Editing a minibinder against an SLH domain-containing protein

The target was an SLH domain-containing protein from Brevibacillus, possibly a single domain of it, and the binder was a helical miniprotein of 89 residues. All structures and changes in binding described here were computed, and none was measured.

Target sequence: MGKYGDTALMTMKLVESQEASSPLEAWERASIHMFGAGTASQKKGCPKSAFFGLCEEGFVRGIEPGSYTTSVDNKAYALQAVEWLKKNPSLSPKPTQLWKALHIPKSHNNQMDVVLSLWNHGYIDR

Starting binder: MKISRKEFFELLENDPDLREFSDMFAELLKRIRRIFRSGLLSDEEKQEFQDKLEQVLKDPANESPDRKYNEIFLVIIRYERLAERKARQ

Predicted structure:
């Protein structure tokens, strides 16, 4: 799993330990740790929006539903990915394979790294 | 101006942006029909669902076929989850 998947998992650890006071603070701190403050990688929106899109609908165990992102597209992609994984529970796709399975007419930008890390580590109900 | 359910489906099925997604959109259409056939959602909730989908179809901010598809998907998810919550009550 790549650094954006690790960012999602560290975000969950920071929330679980109460070391961060909000999920948004947790992602900020995790992404700074992984990529360095202010870098393009740290600020990349697509994986962040995928993470928080799932959170908005209550799909991430330990994070309350709410308003965390203004993203339409990345939220929809993350939710579509979860639907696919629930329909194919015996499969273990790589991020690029999952993205391709959704037939999205855009280039993958680490959204599935986030979804898969949460799915594989038990943060999304099967 | 309110349109009939039949007129709404004609508008939806003939949207040129959504035709680009023909196979994926066919699956969304099945889900939309299922929501309208739900015994768990009230007539008011079904009308709200239709109104929100009409807004997506008519909103010029939905500039790309991908965005329009995604907006429809999110509306569908909201009403499917509403029906699920009612089924658990």
């Amino acid at each position: 799993m790549g650094k954006y998947g690790d960012t999602a998992l560290m975000t969950m650890k920071l929330v679980e330990s109460q070391e961060a006071s909000s999920p948004l603070e947790a992602w900020e701190r995790a992404s700074i740790h992984m990529f360095g403050a202010g870098t393009a990688s740290q600020k990349k929106g697509c994986p962040k929006s995928a993470f928080f899109g799932l959170c908005e609908e209550g799909f991430v165990r330990g994070i309350e539903p709410g308003s965390y992102t203004t993203s339409v597209d990345n939220k929809a992609y993350a939710l579509q990915a979860v639907e696919w994984l629930k329909k194919n529970p015996s499969l273990s796709p790589k991020p690029t394979q999952l993205w391709k399975a959704l037939h999205i007419p855009k280039s993958h930008n680490n959204q599935m790294d986030v979804v898969l890390s949460l799915w594989n580590h038990g943060y999304i109900d099967r | 101006m309110k349109i009939s359910r039949k007129e709404f489906f004609e508008l939806l099925e003939n949207d040129p942006d959504l035709r680009e997604f023909s196979d994926m959109f066919a699956e969304l259409l099945k889900r939309i029909r299922r929501i309208f056939r739900s015994g768990l959602l009230s007539d008011e909730e079904k009308q709200e669902f239709q109104d929100k989908l009409e807004q997506v179809l008519k909103d010029p901010a939905n500039e790309s076929p991908d965005r329009k598809y995604n907006e429809i998907f999110l509306v569908i998810i909201r009403y499917e989850r509403l029906a699920e919550r009612k089924a658990r009550q």

The starting design laid its fifth helix against the target helix that includes Val72 through Glu83. At one end, binder Asp66 reached target Tyr77, Pro105 and Lys106, while binder Arg67 and Asn70 made polar contacts with target Asp73. In the middle, binder Phe73 rested on target Ala76, Leu79, Gln80 and Glu83, and binder Leu74 on target Val72, Lys75 and Ala76. Farther along, binder Arg78 sat near target Lys75, and binder Arg81 lay against target Phe59. From outside this helix, binder Arg31 formed a salt bridge with target Glu83, and binder Phe21 touched target Pro105. Every edit was made to the binder, and each variant was compared with the parent, the best design up to that point.

Round 1 put alanine in place of Glu71, valine in place of Leu74 and histidine in place of Arg78. This variant's predicted binding was stronger than the parent's. Arg78 had held a positive charge near target Lys75, whereas the mostly neutral histidine lay against target Glu57 and hydrogen-bonded to it. Val74 kept target Lys75 and Ala76 but let go of Val72, which Ala71 now only grazed. Binder Ile77 settled onto target Phe59 and Leu79, and binder Arg81 gained a hydrogen bond to the backbone of target Gly58, although binder Asp66 lost its salt bridge to target Lys106. Less repulsion and a closer fit may both have helped, but no edit could be credited individually. All three were carried forward in the new parent.

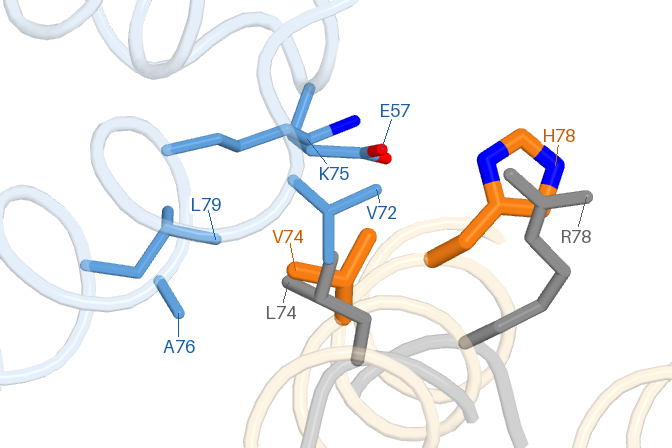
Valine in place of Leu74 and histidine in place of Arg78 near target Glu57, Val72, Lys75 and Ala76, with old side chains gray, new ones orange and target residues blue. Each close-up shows one of several predicted models, with close polar atoms joined by dashes; the text goes by what most predictions agree on, which may be fewer bonds.

Round 2 tried valine in place of Phe8. Under this edit, predicted affinity stayed about level. Neither side chain, in the binder's first helix, had any lasting contact with the target, which probably explained the indifference. The parent was kept.

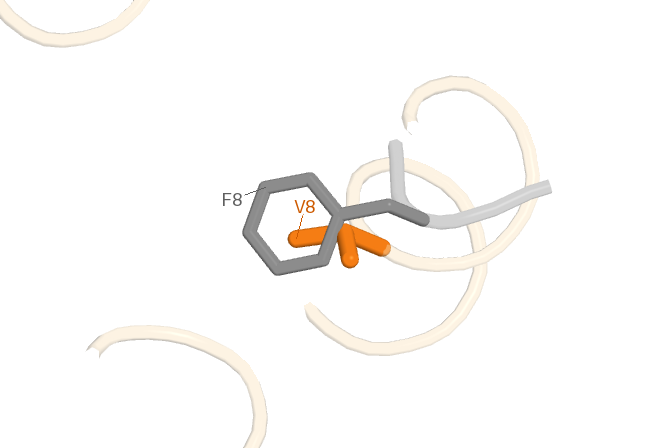
Valine in place of Phe8, with no target residue near enough to draw.

Round 3 combined lysine in place of Arg31, valine in place of Phe73 and leucine in place of Arg81. By the prediction, these edits strongly disfavored complex formation. Lys31 preserved the salt bridge to target Glu83 but came near the positive target Lys87. The small Val73 reached target Ala76 and Gln80 while losing Leu79 and Glu83. Leu81 still touched target Phe59, but its hydrocarbon side chain could not replace arginine's hydrogen bonds to the backbone of target Glu57 and Gly58. Binder Ile77 also slipped off target Phe59. Any of these changes could have contributed, and the edits were dropped.

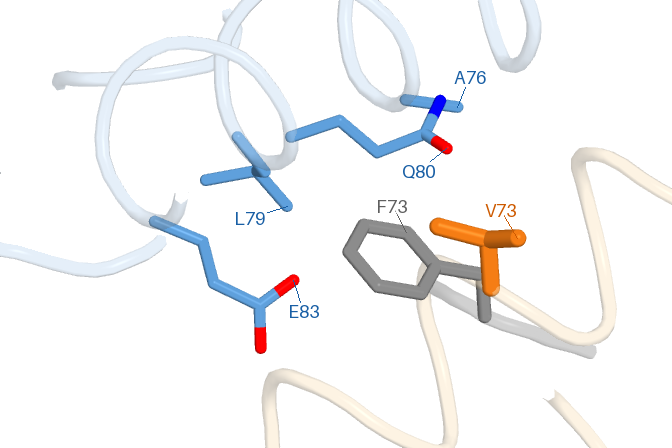
Valine in place of Phe73 beside target Ala76, Leu79, Gln80 and Glu83.

Round 4 introduced histidine in place of Asn70, asparagine in place of Phe73 and isoleucine in place of Arg81. The result was a large loss of predicted affinity. The variant could not be placed reliably on the target, so its contacts were unknown. In the parent, these positions had supplied a hydrogen bond to target Asp73, broad aromatic packing and hydrogen bonds to the target backbone. Disturbing them all at once was plausibly too much, and the parent stood.

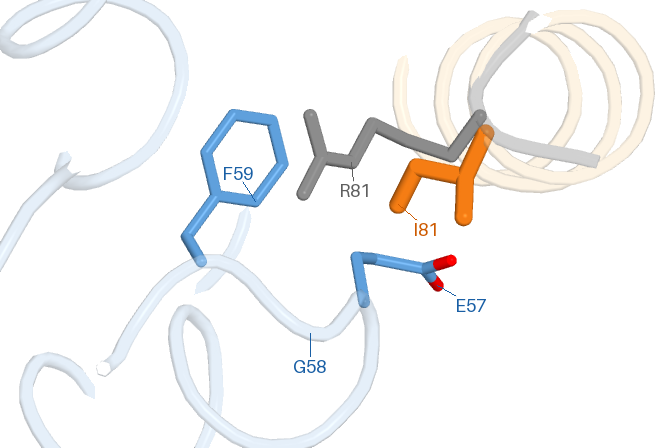
Isoleucine in place of Arg81 near target Glu57, Gly58 and Phe59, with the variant laid onto the parent's pose.

Round 5 placed arginine in place of Tyr69, glycine in place of Asn70 and isoleucine in place of Phe73. With these, the binder was expected to hold the target far less avidly. Arg69 made a hydrogen bond to target Gln80, where tyrosine had made no stable contact. However, Gly70 had no side chain to offer target Asp73, and Ile73 retained only Gln80 from the patch that phenylalanine had covered. Binder Arg67 also left target Val72. New contacts from binder Asp66 to target Pro105 and binder Ile77 to target Glu83 apparently did not make up for the thinned center. The variant was set aside.

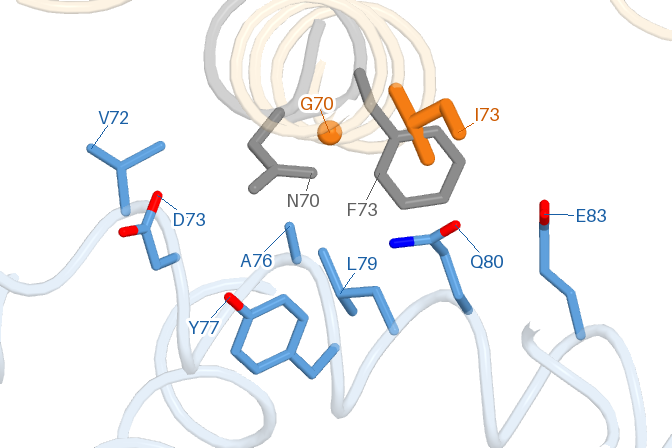
Isoleucine in place of Phe73 and glycine in place of Asn70, facing target Asp73, Ala76, Leu79, Gln80 and Glu83.

Round 6 used tyrosine in place of Asn70, alanine in place of Arg81 and lysine in place of Arg88. Computed binding was weaker than the parent's. Tyr70 leaned on target Ala76 and Tyr77 but gave up the hydrogen bond to Asp73. Ala81 kept target Phe59 without the backbone hydrogen bonds, and binder Arg67 lost target Val72. Meanwhile, Lys88 formed a new salt bridge with target Asp125, and binder Arg85 bonded to the backbone of target Glu57. These gains may have softened the loss, but the edits were not retained.

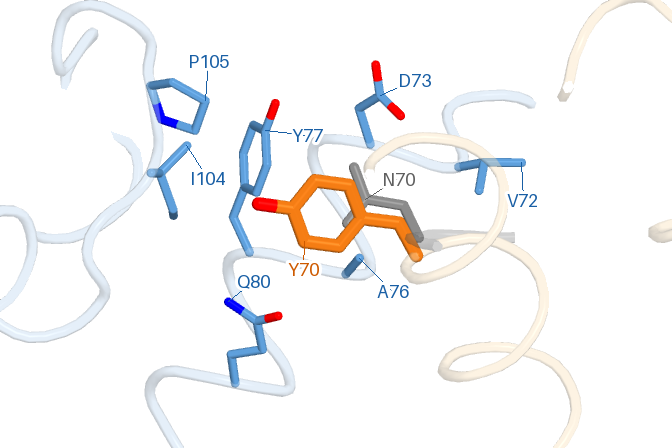
Tyrosine in place of Asn70 among target Asp73, Ala76, Tyr77 and Gln80.

Round 7 brought alanine in place of Glu20, methionine in place of Phe49 and proline in place of Asn70. Modelled affinity moved sharply downward. Positions 20 and 49 stayed clear of the target before and after. Pro70 merely brushed target Val72, Asp73, Ala76 and Tyr77, without the hydrogen bond to Asp73, and binder Arg67 again lost target Val72. Proline also lacks the backbone hydrogen that helps hold a helix together. That made it the likeliest cause, though effects of the other edits on the fold could not be excluded. The parent remained.

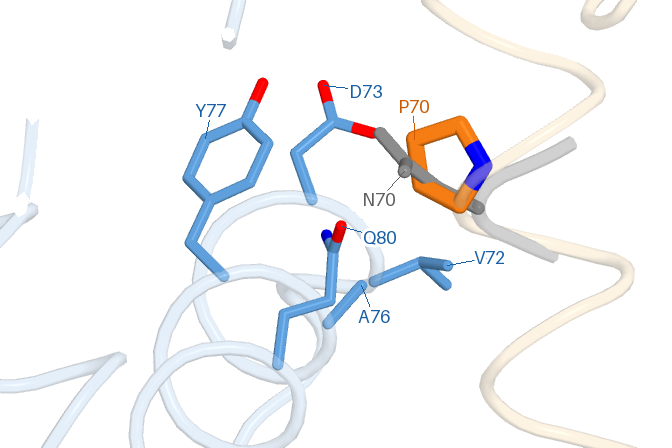
Proline in place of Asn70 opposite target Val72, Asp73, Ala76 and Tyr77.

Round 8 tested tyrosine in place of Arg31, glutamine in place of Ile77 and lysine in place of Arg81. This set was predicted to make complex formation much less favorable. No trustworthy arrangement of the two chains emerged, so any explanation rested on the parent's contacts. Tyrosine could not form a salt bridge with target Glu83, glutamine put a polar group where isoleucine had met target Phe59 and Leu79, and lysine lacked arginine's broad hydrogen-bonding tip. Their shares in the outcome were unresolved, and none was kept.

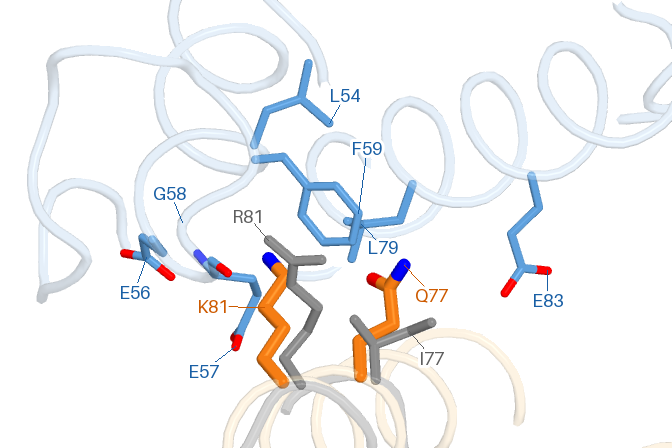
Glutamine in place of Ile77 and lysine in place of Arg81 near target Glu57, Gly58, Phe59 and Leu79, with the variant laid onto the parent's pose.

Round 9 made one edit, histidine in place of Arg67. Predicted affinity was at parity with the parent. Histidine lay against target Val72 and Asp73, as arginine had, and hydrogen-bonded to Asp73. The site seemed to accept either polar side chain without needing a full positive charge. With no clear gain, Arg67 stayed.

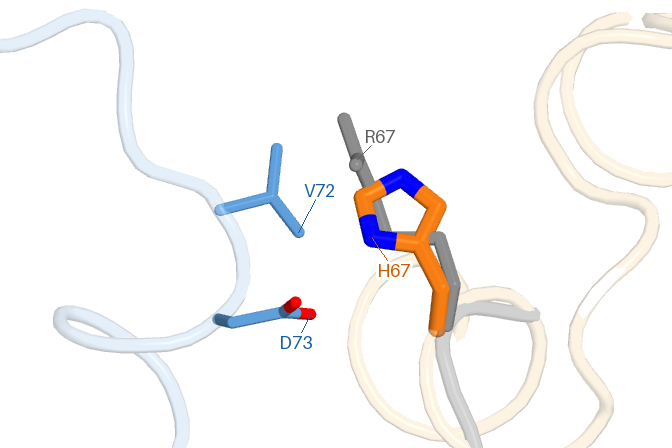
Histidine in place of Arg67 beside target Val72 and Asp73.

Round 10 joined glycine in place of Ala71, leucine in place of Phe73 and phenylalanine in place of Arg81. The model suggested that this binder would bind much less tightly. Gly71 skimmed target Val72 just as alanine had, though glycine tends to destabilize helices. Leu73 held only target Gln80, suggesting that hydrophobic character alone did not reproduce the flat ring's coverage. Phe81 met target Phe59 but lost the backbone hydrogen bonds, and binder Ile77 lost its own contact with that target ring. The variant was discarded.

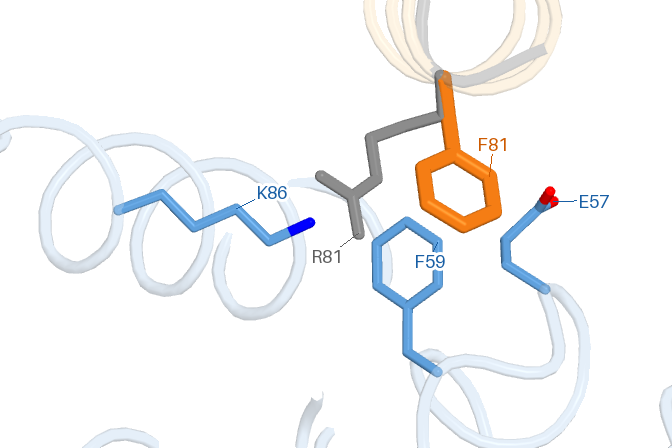
Phenylalanine in place of Arg81 near target Glu57, Phe59 and Lys86, with the old binder laid onto the new pose.

Round 11 put glutamate in place of Arg31, aspartate in place of Asn70 and methionine in place of Phe73. Predicted binding was far weaker than the parent's. The modelled placement was too uncertain to read contacts from. In the parent's geometry, Glu31 would have faced target Glu83 and Asp70 would have faced target Asp73, turning attractions into repulsions between acids. That, together with the missing ring at position 73, offered a reasonable explanation. The parent was unchanged.

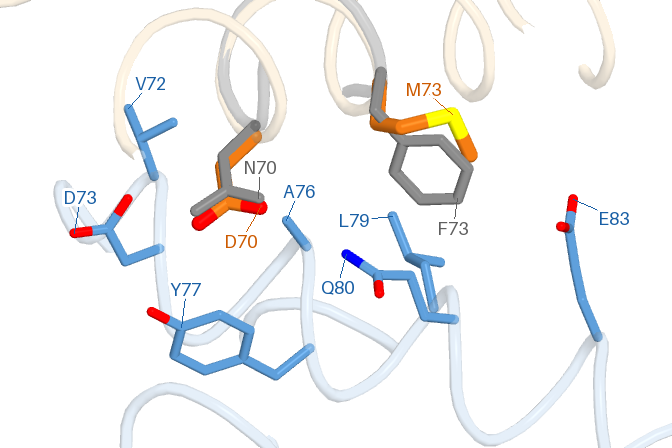
Methionine in place of Phe73 and aspartate in place of Asn70 near target Asp73, Ala76, Leu79, Gln80 and Glu83, with the variant laid onto the parent's pose.

Round 12 tried leucine in place of Asp66. Under this edit, computed affinity moved upward. In the parent, the aspartate had only glanced off target Pro105, its salt bridge having gone in round 1. Leucine nestled against both Pro105 and Lys106 of that target loop, while binder Arg67 lost contact with target Val72. A proline ring and the carbon stem of a lysine offer a nonpolar surface, which likely suited leucine better than an unpaired acid. The gain belonged to this edit alone, and the variant became the parent.

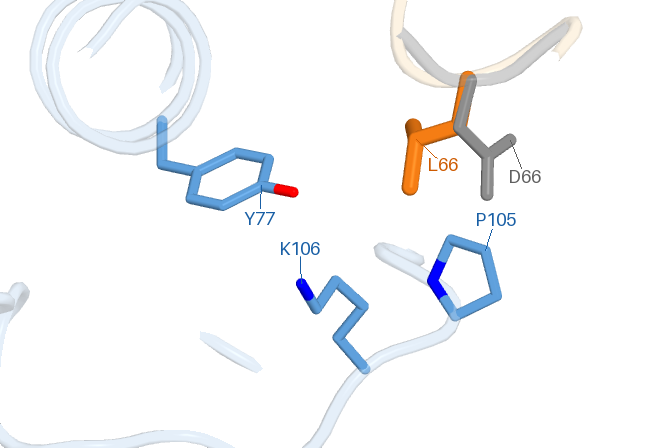
Leucine in place of Asp66 beside target Tyr77, Pro105 and Lys106.

Round 13 tested aspartate in place of Glu45. The prediction left complex formation essentially unaffected. The edit shortened a side chain in the binder's fourth helix while keeping its charge, and neither version engaged the target. Glu45 was retained.

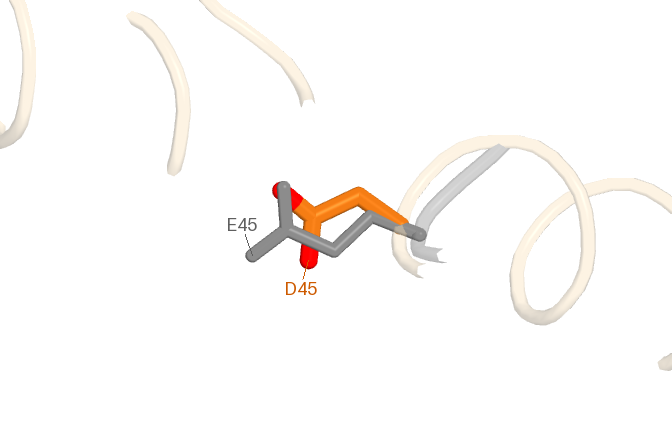
Aspartate in place of Glu45, with no target residue close enough to appear.

Round 14 introduced phenylalanine in place of Val74. This gave a large drop in predicted affinity. Valine had fitted against target Lys75 and Ala76, whereas the variant found no dependable binding position. The starting design had accommodated leucine here, so the likely problem was a rigid ring too bulky for the space between the helices. Val74 stayed.

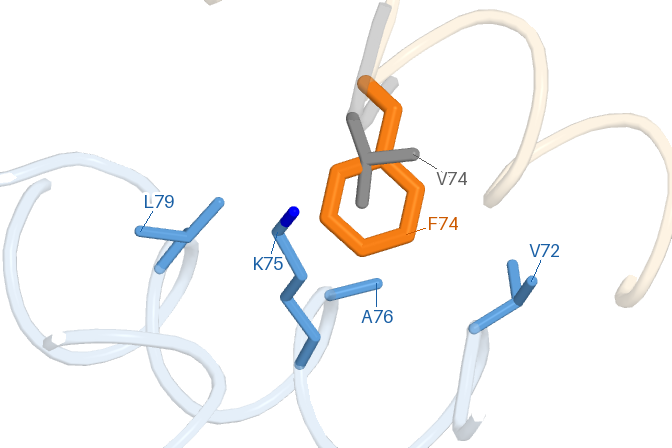
Phenylalanine in place of Val74 near target Val72, Lys75, Ala76 and Leu79.

Round 15 combined glycine in place of Ser22, alanine in place of Met24 and valine in place of Ile77. The binder was expected to bind much as before. Positions 22 and 24, in the third helix, made no persistent contact in either form. Val77 kept target Leu79 but no longer reached Phe59, and binder Arg67 regained target Val72. A smaller nonpolar residue thus appeared tolerable at position 77, at least in this combination. The parent was kept.

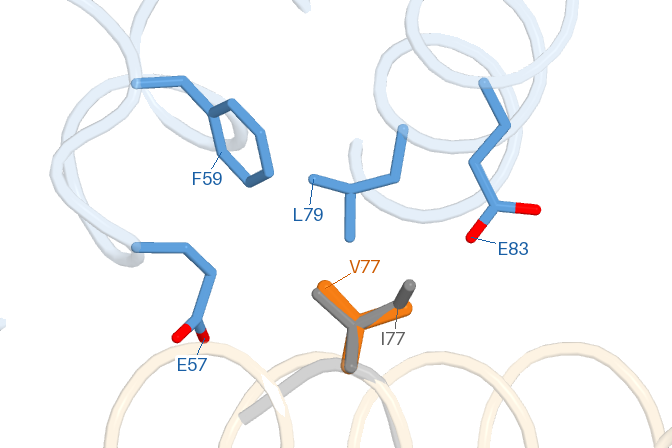
Valine in place of Ile77 near target Glu57, Phe59, Leu79 and Glu83.

Round 16 used valine in place of Ile35. Modelled binding was on par with the parent's. This conservative trim in the third helix involved no regular contact with the target before or after, and it was not adopted.

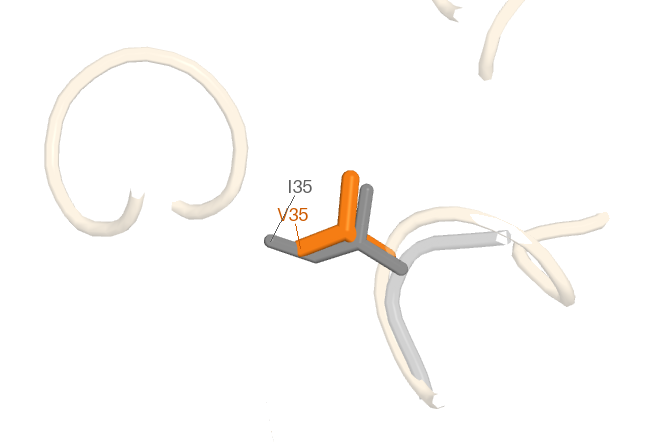
Valine in place of Ile35, with no target residue within drawing range.

Round 17 brought valine in place of Phe8, glutamate in place of Arg34 and leucine in place of Phe73. Predicted affinity moved downward. Positions 8 and 34 did not engage the target, and Val8 alone had made little difference on an earlier parent. Leu73 again kept target Gln80 while losing Ala76, Leu79 and Glu83. Binder Arg67 regained target Val72 but lost its salt bridge to Asp73. The missing ring was the leading suspect, although the charge reversal at position 34 was never tested separately. The edits were dropped.

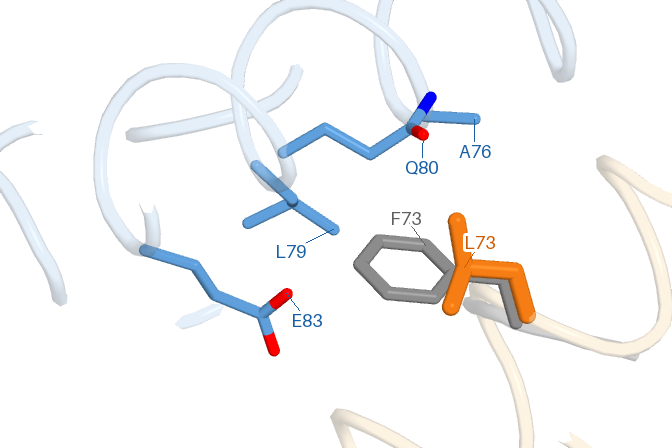
Leucine in place of Phe73 facing target Ala76, Leu79, Gln80 and Glu83.

The best design overall was the one from round 12, carrying Leu66, Ala71, Val74 and His78. Its predicted binding was far stronger than the starting design's, and its interface was modelled with confidence.

Final binder: MKISRKEFFELLENDPDLREFSDMFAELLKRIRRIFRSGLLSDEEKQEFQDKLEQVLKDPANESPLRKYNAIFVVIIHYERLAERKARQ

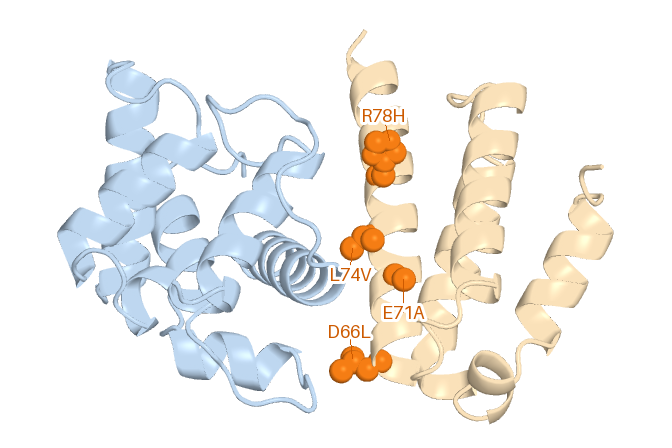
The whole final complex, with the target pale blue, the binder pale orange and the side chains that differ from the start as orange spheres.

On this target, the predictions favored a binder helix with a nonpolar center and well-placed polar groups around it. The center called for the aromatic Phe73 over target Ala76, Leu79, Gln80 and Glu83, a compact aliphatic residue at binder position 74 against target Lys75 and Ala76, and isoleucine or valine at binder position 77 against target Leu79. At one end, leucine at binder position 66 suited target Pro105 and Lys106, while target Asp73 was served by binder Asn70 and by arginine or histidine at binder position 67. At the other end, the favored design paired binder His78 with target Glu57, and binder Arg81 with target Phe59 and the backbone of Glu57 and Gly58. Binder Arg31 supplied a positive partner for target Glu83.

The predictions argued against a bulky ring at binder position 74 and, more tentatively, against acids facing target Asp73 or Glu83 from binder positions 70 and 31, or a positive charge beside target Lys75. Every variant that replaced binder Asn70, Phe73 or Arg81 had weaker predicted binding, though always alongside other edits, so those residues were best preserved. The modest edits tried on their own away from the interface brought no predicted gain.